The target is a helix-turn-helix transcriptional regulator from Anaerococcus.

Target sequence: MKEGRFKGVVVIEKVNKRLGNKLRRLRENNGKTQKSLSELFGISVSAISMYETGYRVPSDDIKKKYAAYFNVPVGDIFFAD

Starting nanobody, numbered sequentially along the chain: DVQLVESGGGLVQPGGSLRLSCAASGDISGVTVYGWYRQAPGKQRELVATIFNGGLTGYADSVKGRFTISRDNAKNTVYLQMNSLRPEDTAVYYCNAIRGSRGRPSIDYWGQGTLVTVSS

All structures and binding changes here come from a computer model's predictions, not from measurements.

Would Thr32Ile hurt the binder's grip on the target? Yes, predicted binding weakens sharply. In CDR1, the binder's Thr32 hydrogen-bonds to the backbone of target Ala68 and rests against Ala68 and Asn71. With isoleucine, the model cannot place the nanobody reliably. The larger, purely hydrocarbon side chain cannot make that bond, which probably matters.

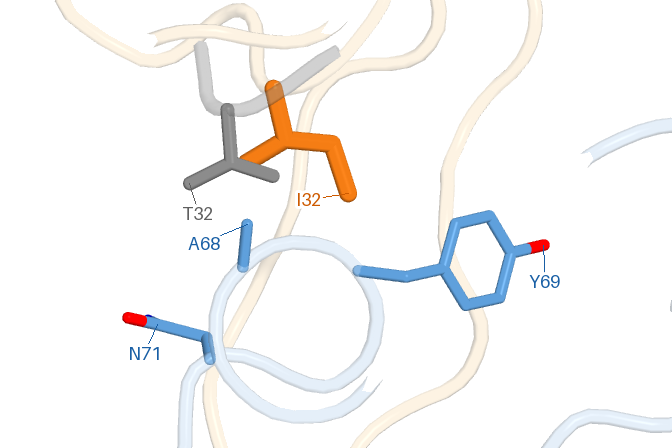
Thr32Ile near target Ala68, Tyr69 and Asn71, with the old side chain gray, the new one orange and target residues blue. Here and below, any dashes link polar atoms that lie close in one sampled model; the discussion ignores those that don't recur across predictions.

Does Thr50Ile retain, exceed or fall short of the working design's binding? It is predicted to fall far short. Thr50, in the binder's CDR2, lies against target Leu40 and hydrogen-bonds to its backbone. Isoleucine leaves no convincing bound arrangement. It removes the hydroxyl and adds bulk, and either could be the trouble.

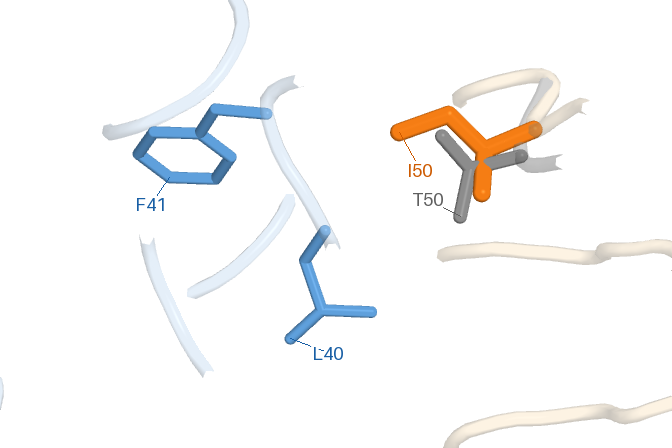
Thr50Ile beside target Leu40 and Phe41.

Is Arg102Asn at least as good as the working design? Yes, the model rates them about equal. The CDR3 arginine only grazes target Phe70 and Asn71, while asparagine forms a backbone-to-backbone hydrogen bond with Phe70. That bond needs no particular side chain and brings no evident gain, so Arg102 stays.

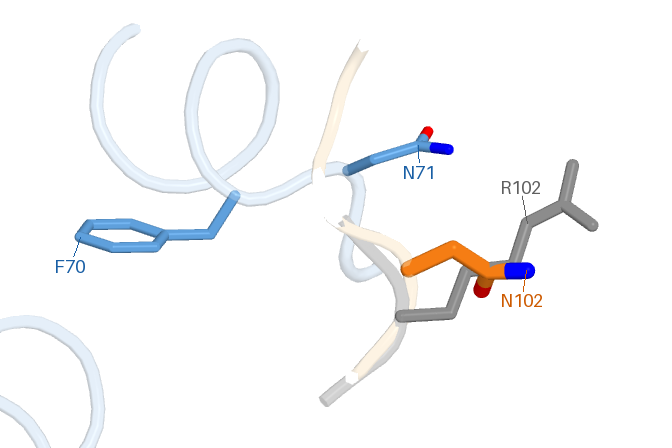
Arg102Asn near target Phe70 and Asn71.

Does Asn53Asp make the binder less sticky? Yes, it is expected to bind less well. Either side chain at this CDR2 position just brushes target Ala68, so the contacts do not explain the loss. A negative charge may be unwelcome beside that small nonpolar residue.

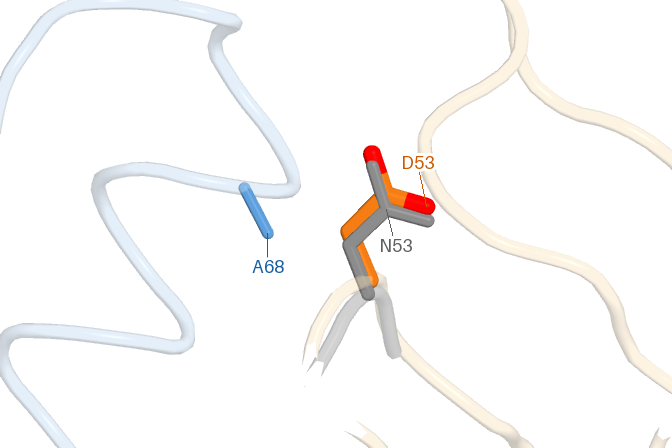
Asn53Asp next to target Ala68.

Would Val33Tyr loosen the binder's hold? Yes, and by a lot in the prediction. Val33 in CDR1 makes a compact hydrophobic contact with the target's Tyr69. With tyrosine in its place, the docking becomes uncertain, suggesting that there is too little room for an aromatic ring.

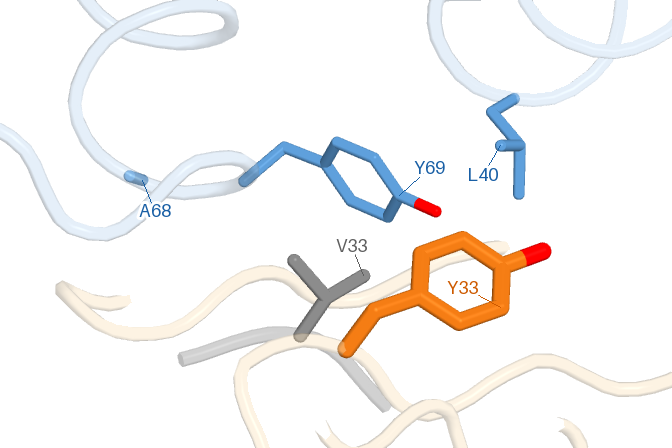
Val33Tyr among target Leu40, Ala68 and Tyr69.

How does Thr50Tyr compare with the working design? Its computed binding is far weaker. Threonine's packing and hydrogen bond at target Leu40 give way to a complex the model cannot settle on. Tyrosine has a hydroxyl, but at the far end of a ring. Together with the isoleucine result, this suggests that binder position 50 needs to stay small.

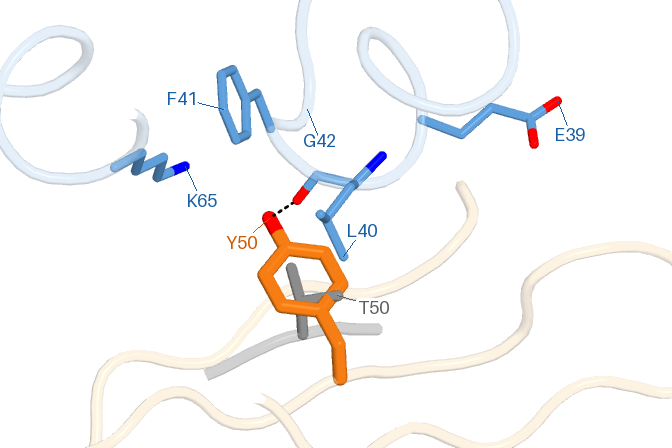
Thr50Tyr with target Glu39, Leu40, Phe41, Gly42 and Lys65.

Does Ile98Leu clear the bar set by the working design? No, it is predicted to fall short. Both residues at this CDR3 position lean on target Tyr69, and the binder's Arg104 even gains a backbone hydrogen bond to target Asn30. The contacts leave the drop unexplained, though isoleucine's branching close to the backbone may fit better.

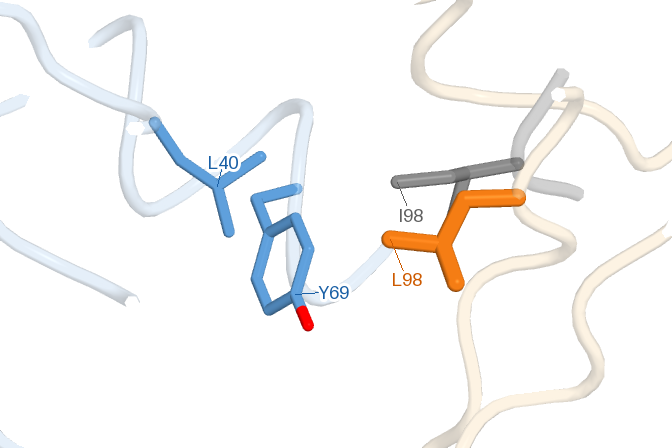
Ile98Leu near target Leu40 and Tyr69.

With Pro105Ala, does the binder cling less well? Yes, modelled binding declines. Proline and alanine both skim target Asn29 and Asn30, and the binder's Ser106 adds a hydrogen bond to target Tyr69. Nothing in those contacts accounts for a loss, but alanine may leave CDR3 more flexible.

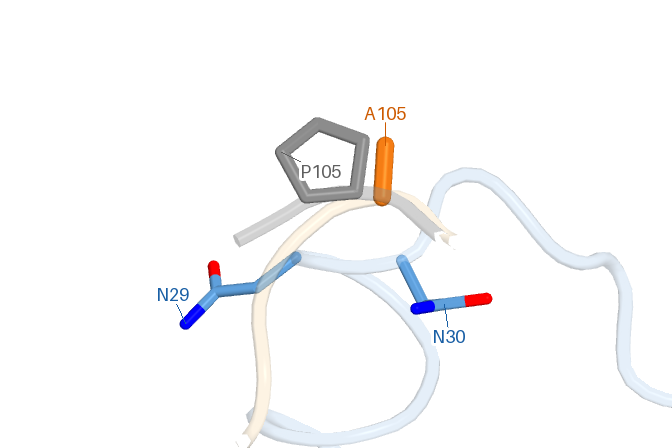
Pro105Ala beside target Asn29 and Asn30.

Would Val33Pro weaken the binder's grip? Yes, the predicted loss is large. Where valine sits against target Tyr69, proline yields no dependable binding geometry. It is similar in size, but restricts the backbone and lacks an amide hydrogen. Since tyrosine also fares badly, the site seems to need both a compact side chain and an ordinary backbone.

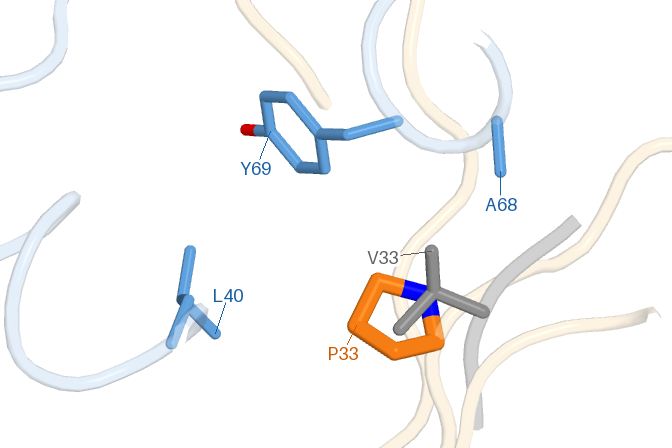
Val33Pro among target Leu40, Ala68 and Tyr69.

Does Gly58Ser match, beat or trail the working design? The model says it beats it. Gly58 in CDR2 hardly reaches target Phe41 and Gly42, whereas serine hydrogen-bonds to the backbone of target Leu40. The binder's Thr50 gives up its own bond and packing there, so serine may be a better-placed partner for that backbone. Gly58Ser joins the working design.

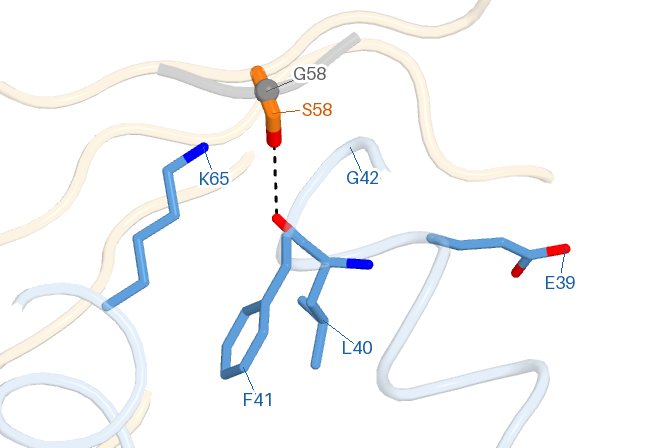
Gly58Ser with target Glu39, Leu40, Phe41, Gly42 and Lys65.

Can Ile107Thr equal the updated working design? Yes, predicted binding is about the same. Neither residue at this CDR3 position keeps steady contact with the target, which probably explains why greater polarity makes so little difference. The edit is not kept.

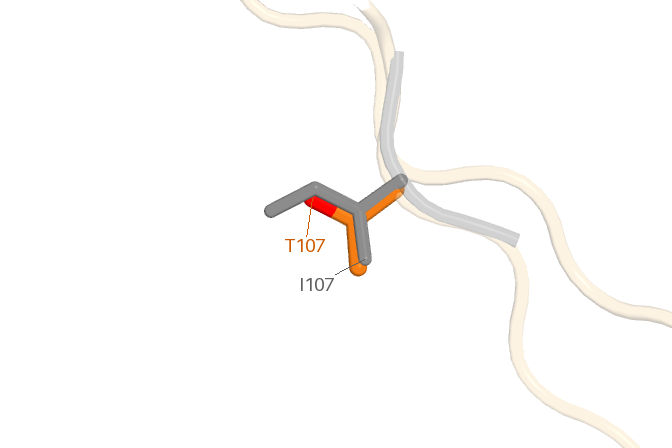
Ile107Thr, with no target residue close enough to be drawn.

Does Leu56Phe make the binder less sticky? No, it is expected to stick about equally well. In CDR2, Leu56 lies against target Asp61, Lys64 and Lys65. Phenylalanine keeps the lysines, whose long hydrocarbon stems suit either side chain, and trades Asp61 for Ala68.

Elsewhere, the binder's Thr32 moves its hydrogen bond from target Ala68 to Tyr69, binder Thr32 and Gly100 let go of target Asn71, and binder Thr50 regains its bond to target Leu40. The changes appear to cancel out, and leucine stays.

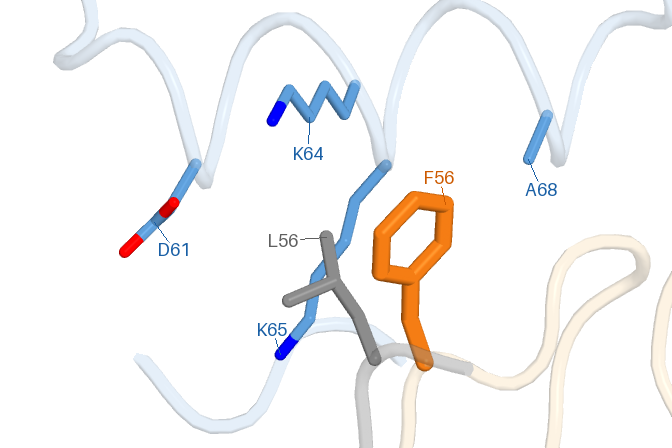
Leu56Phe against target Asp61, Lys64, Lys65 and Ala68.

Would Ile98Phe hurt the binder's hold? Yes, computed binding weakens. Phenylalanine preserves isoleucine's contact with target Tyr69 and reaches target Lys32, while the binder's Phe52 also meets Tyr69. The added contact does not pay off. As with leucine, the inference is that shape matters here beyond simple hydrophobicity.

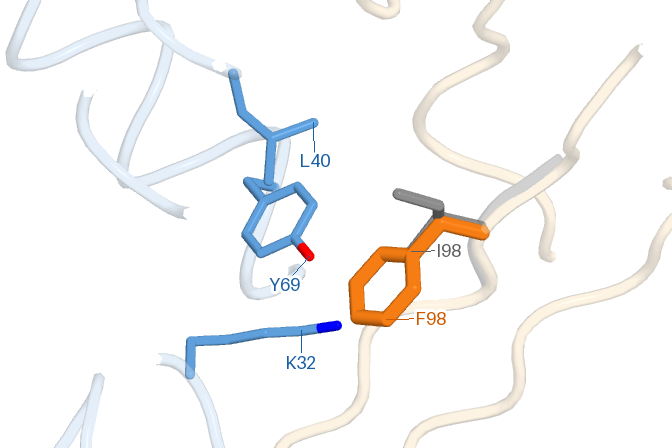
Ile98Phe near target Lys32, Leu40 and Tyr69.

Does Asn53Pro retain, exceed or fall below the working design's binding? It is predicted to exceed it. Asparagine is at the margin of target Ala68, but proline settles against it. A nonpolar ring plausibly suits alanine better than asparagine or aspartate does, and may also steady CDR2.

Around it, the binder's Val33 shifts from target Tyr69 to Ala68, and binder Ser106 picks up Tyr69. The binder's Phe52 leaves Ala68, and its Thr32 leaves Asn71. Asn53Pro is carried forward alongside Gly58Ser.

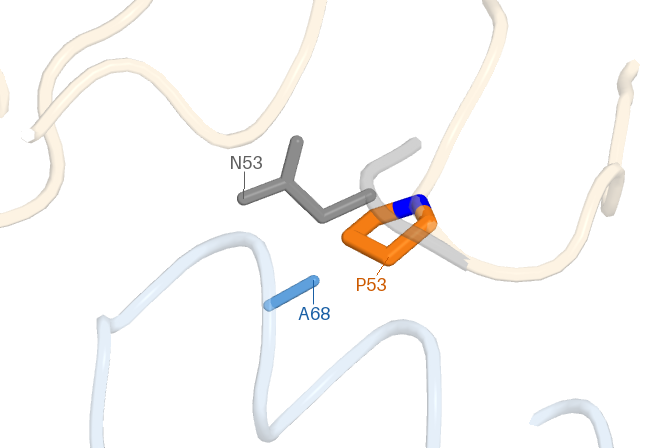
Asn53Pro next to target Ala68.

Does Arg104Ser measure up to the working design? Yes, it roughly matches it in the model. The CDR3 arginine hydrogen-bonds through its backbone to target Asn30, which serine only grazes, and the binder's Ser106 stops resting on target Tyr69. Neither contact seems essential, but with no gain, Arg104 remains.

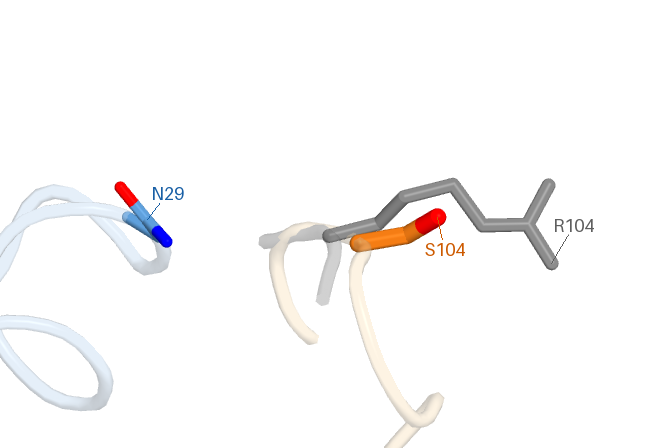
Arg104Ser near target Asn29.

With Pro105Val, does the binder lose stickiness? No, predicted binding holds steady. Proline now presses on target Asn30, while valine only skirts Asn29 and Asn30. The binder's Arg102 and Gly103 gain backbone hydrogen bonds with target Phe70, and its Ser106 loses packing on Tyr69. Branched valine may restrain the loop better than alanine, although alanine was tried on an earlier design. Proline stays.

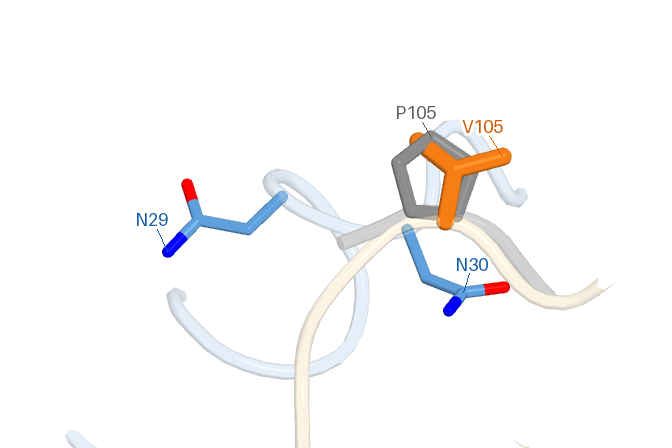
Pro105Val beside target Asn29 and Asn30.

Would Phe52Tyr damage the binder's grip? Yes, modelled binding drops steeply. The CDR2 phenylalanine nestles against target Phe41 and Lys65. Tyrosine keeps those contacts and adds a hydrogen bond to the backbone of target Leu40, so the contacts alone do not explain the result. Its hydroxyl may crowd a snug site, or cost more to strip of water than the bond repays.

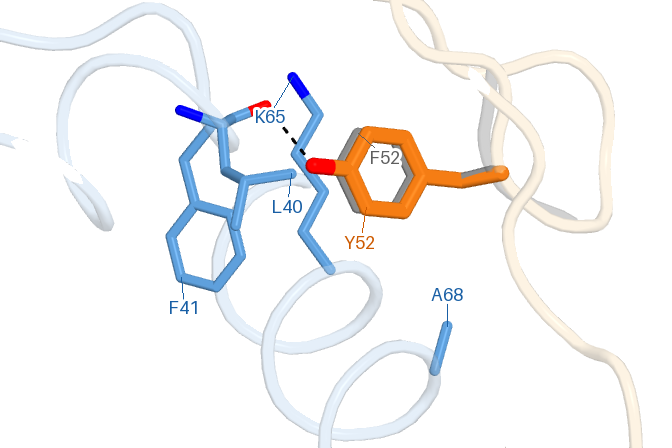
Phe52Tyr among target Leu40, Phe41, Lys65 and Ala68.

Where does Thr32Asn stand against the working design? It comes out ahead in the prediction. Asparagine keeps threonine's packing on target Ala68 and the hydrogen bond to its backbone, and adds a bond to target Asn71. An amide can both donate and accept hydrogen bonds, which may explain why it helps where isoleucine hurts.

The binder's Val33 also regains target Tyr69. Meanwhile, binder Gly100 loses its bond to target Asn71, and binder Pro105 and Ser106 lose their packing on target Asn30 and Tyr69, respectively. The edit is kept.

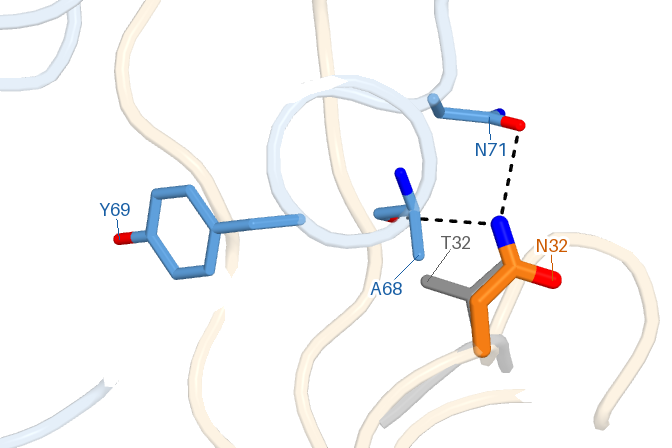
Thr32Asn near target Ala68, Tyr69 and Asn71.

The best design overall is Thr32Asn/Asn53Pro/Gly58Ser. It has a confidently modelled interface and is predicted to bind far better than the starting nanobody.

Final sequence: DVQLVESGGGLVQPGGSLRLSCAASGDISGVNVYGWYRQAPGKQRELVATIFPGGLTSYADSVKGRFTISRDNAKNTVYLQMNSLRPEDTAVYYCNAIRGSRGRPSIDYWGQGTLVTVSS

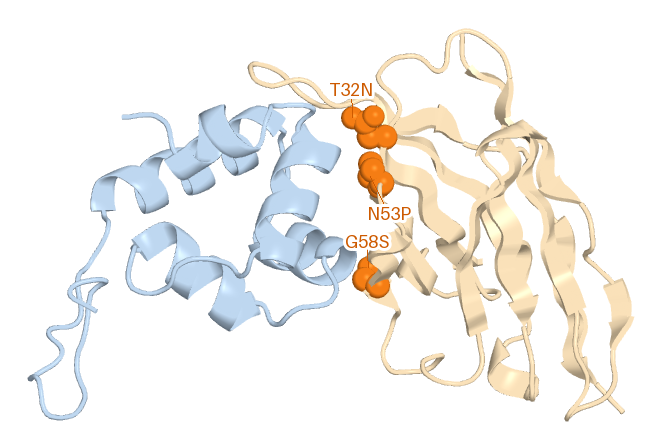
The whole final complex, with the target pale blue, the binder pale orange and the side chains that differ from the start as orange spheres.

The predictions favor a binder that fits closely against the target's helical surface around Leu40, Phe41, Lys65, Ala68 and Tyr69. That means compact nonpolar residues at binder positions 33, 53 and 98 (valine, proline and isoleucine) to cover Ala68 and Tyr69, and phenylalanine at 52 against Phe41 and Lys65. Binder position 56 accepts leucine or phenylalanine along the target's lysines.

They also favor small polar side chains that reach the target's backbone: binder Asn32 for Ala68, with a further bond to Asn71, and binder Ser58 for Leu40. In the final model, framework Leu47 rests on target Glu39 and Leu40, and the backbone of binder Thr57 bonds to target Lys65. In CDR3, Arg104 and Ser106 bond to target Asn30, Ser106 also bonds to Tyr69, and Arg102 lies on target Val72 and forms a salt bridge with Asp76. Even so, binder positions 102, 104 and 107 tolerate the substitutions tried.

The model disfavors isoleucine at binder position 32, tyrosine or proline at 33, bulkier residues at 50, a hydroxyl on the ring at 52, aspartate at 53, leucine or phenylalanine at 98, and alanine at 105. On this target, an extra contact is no guarantee of better predicted binding, and the gains come from small residues that suit their immediate surroundings.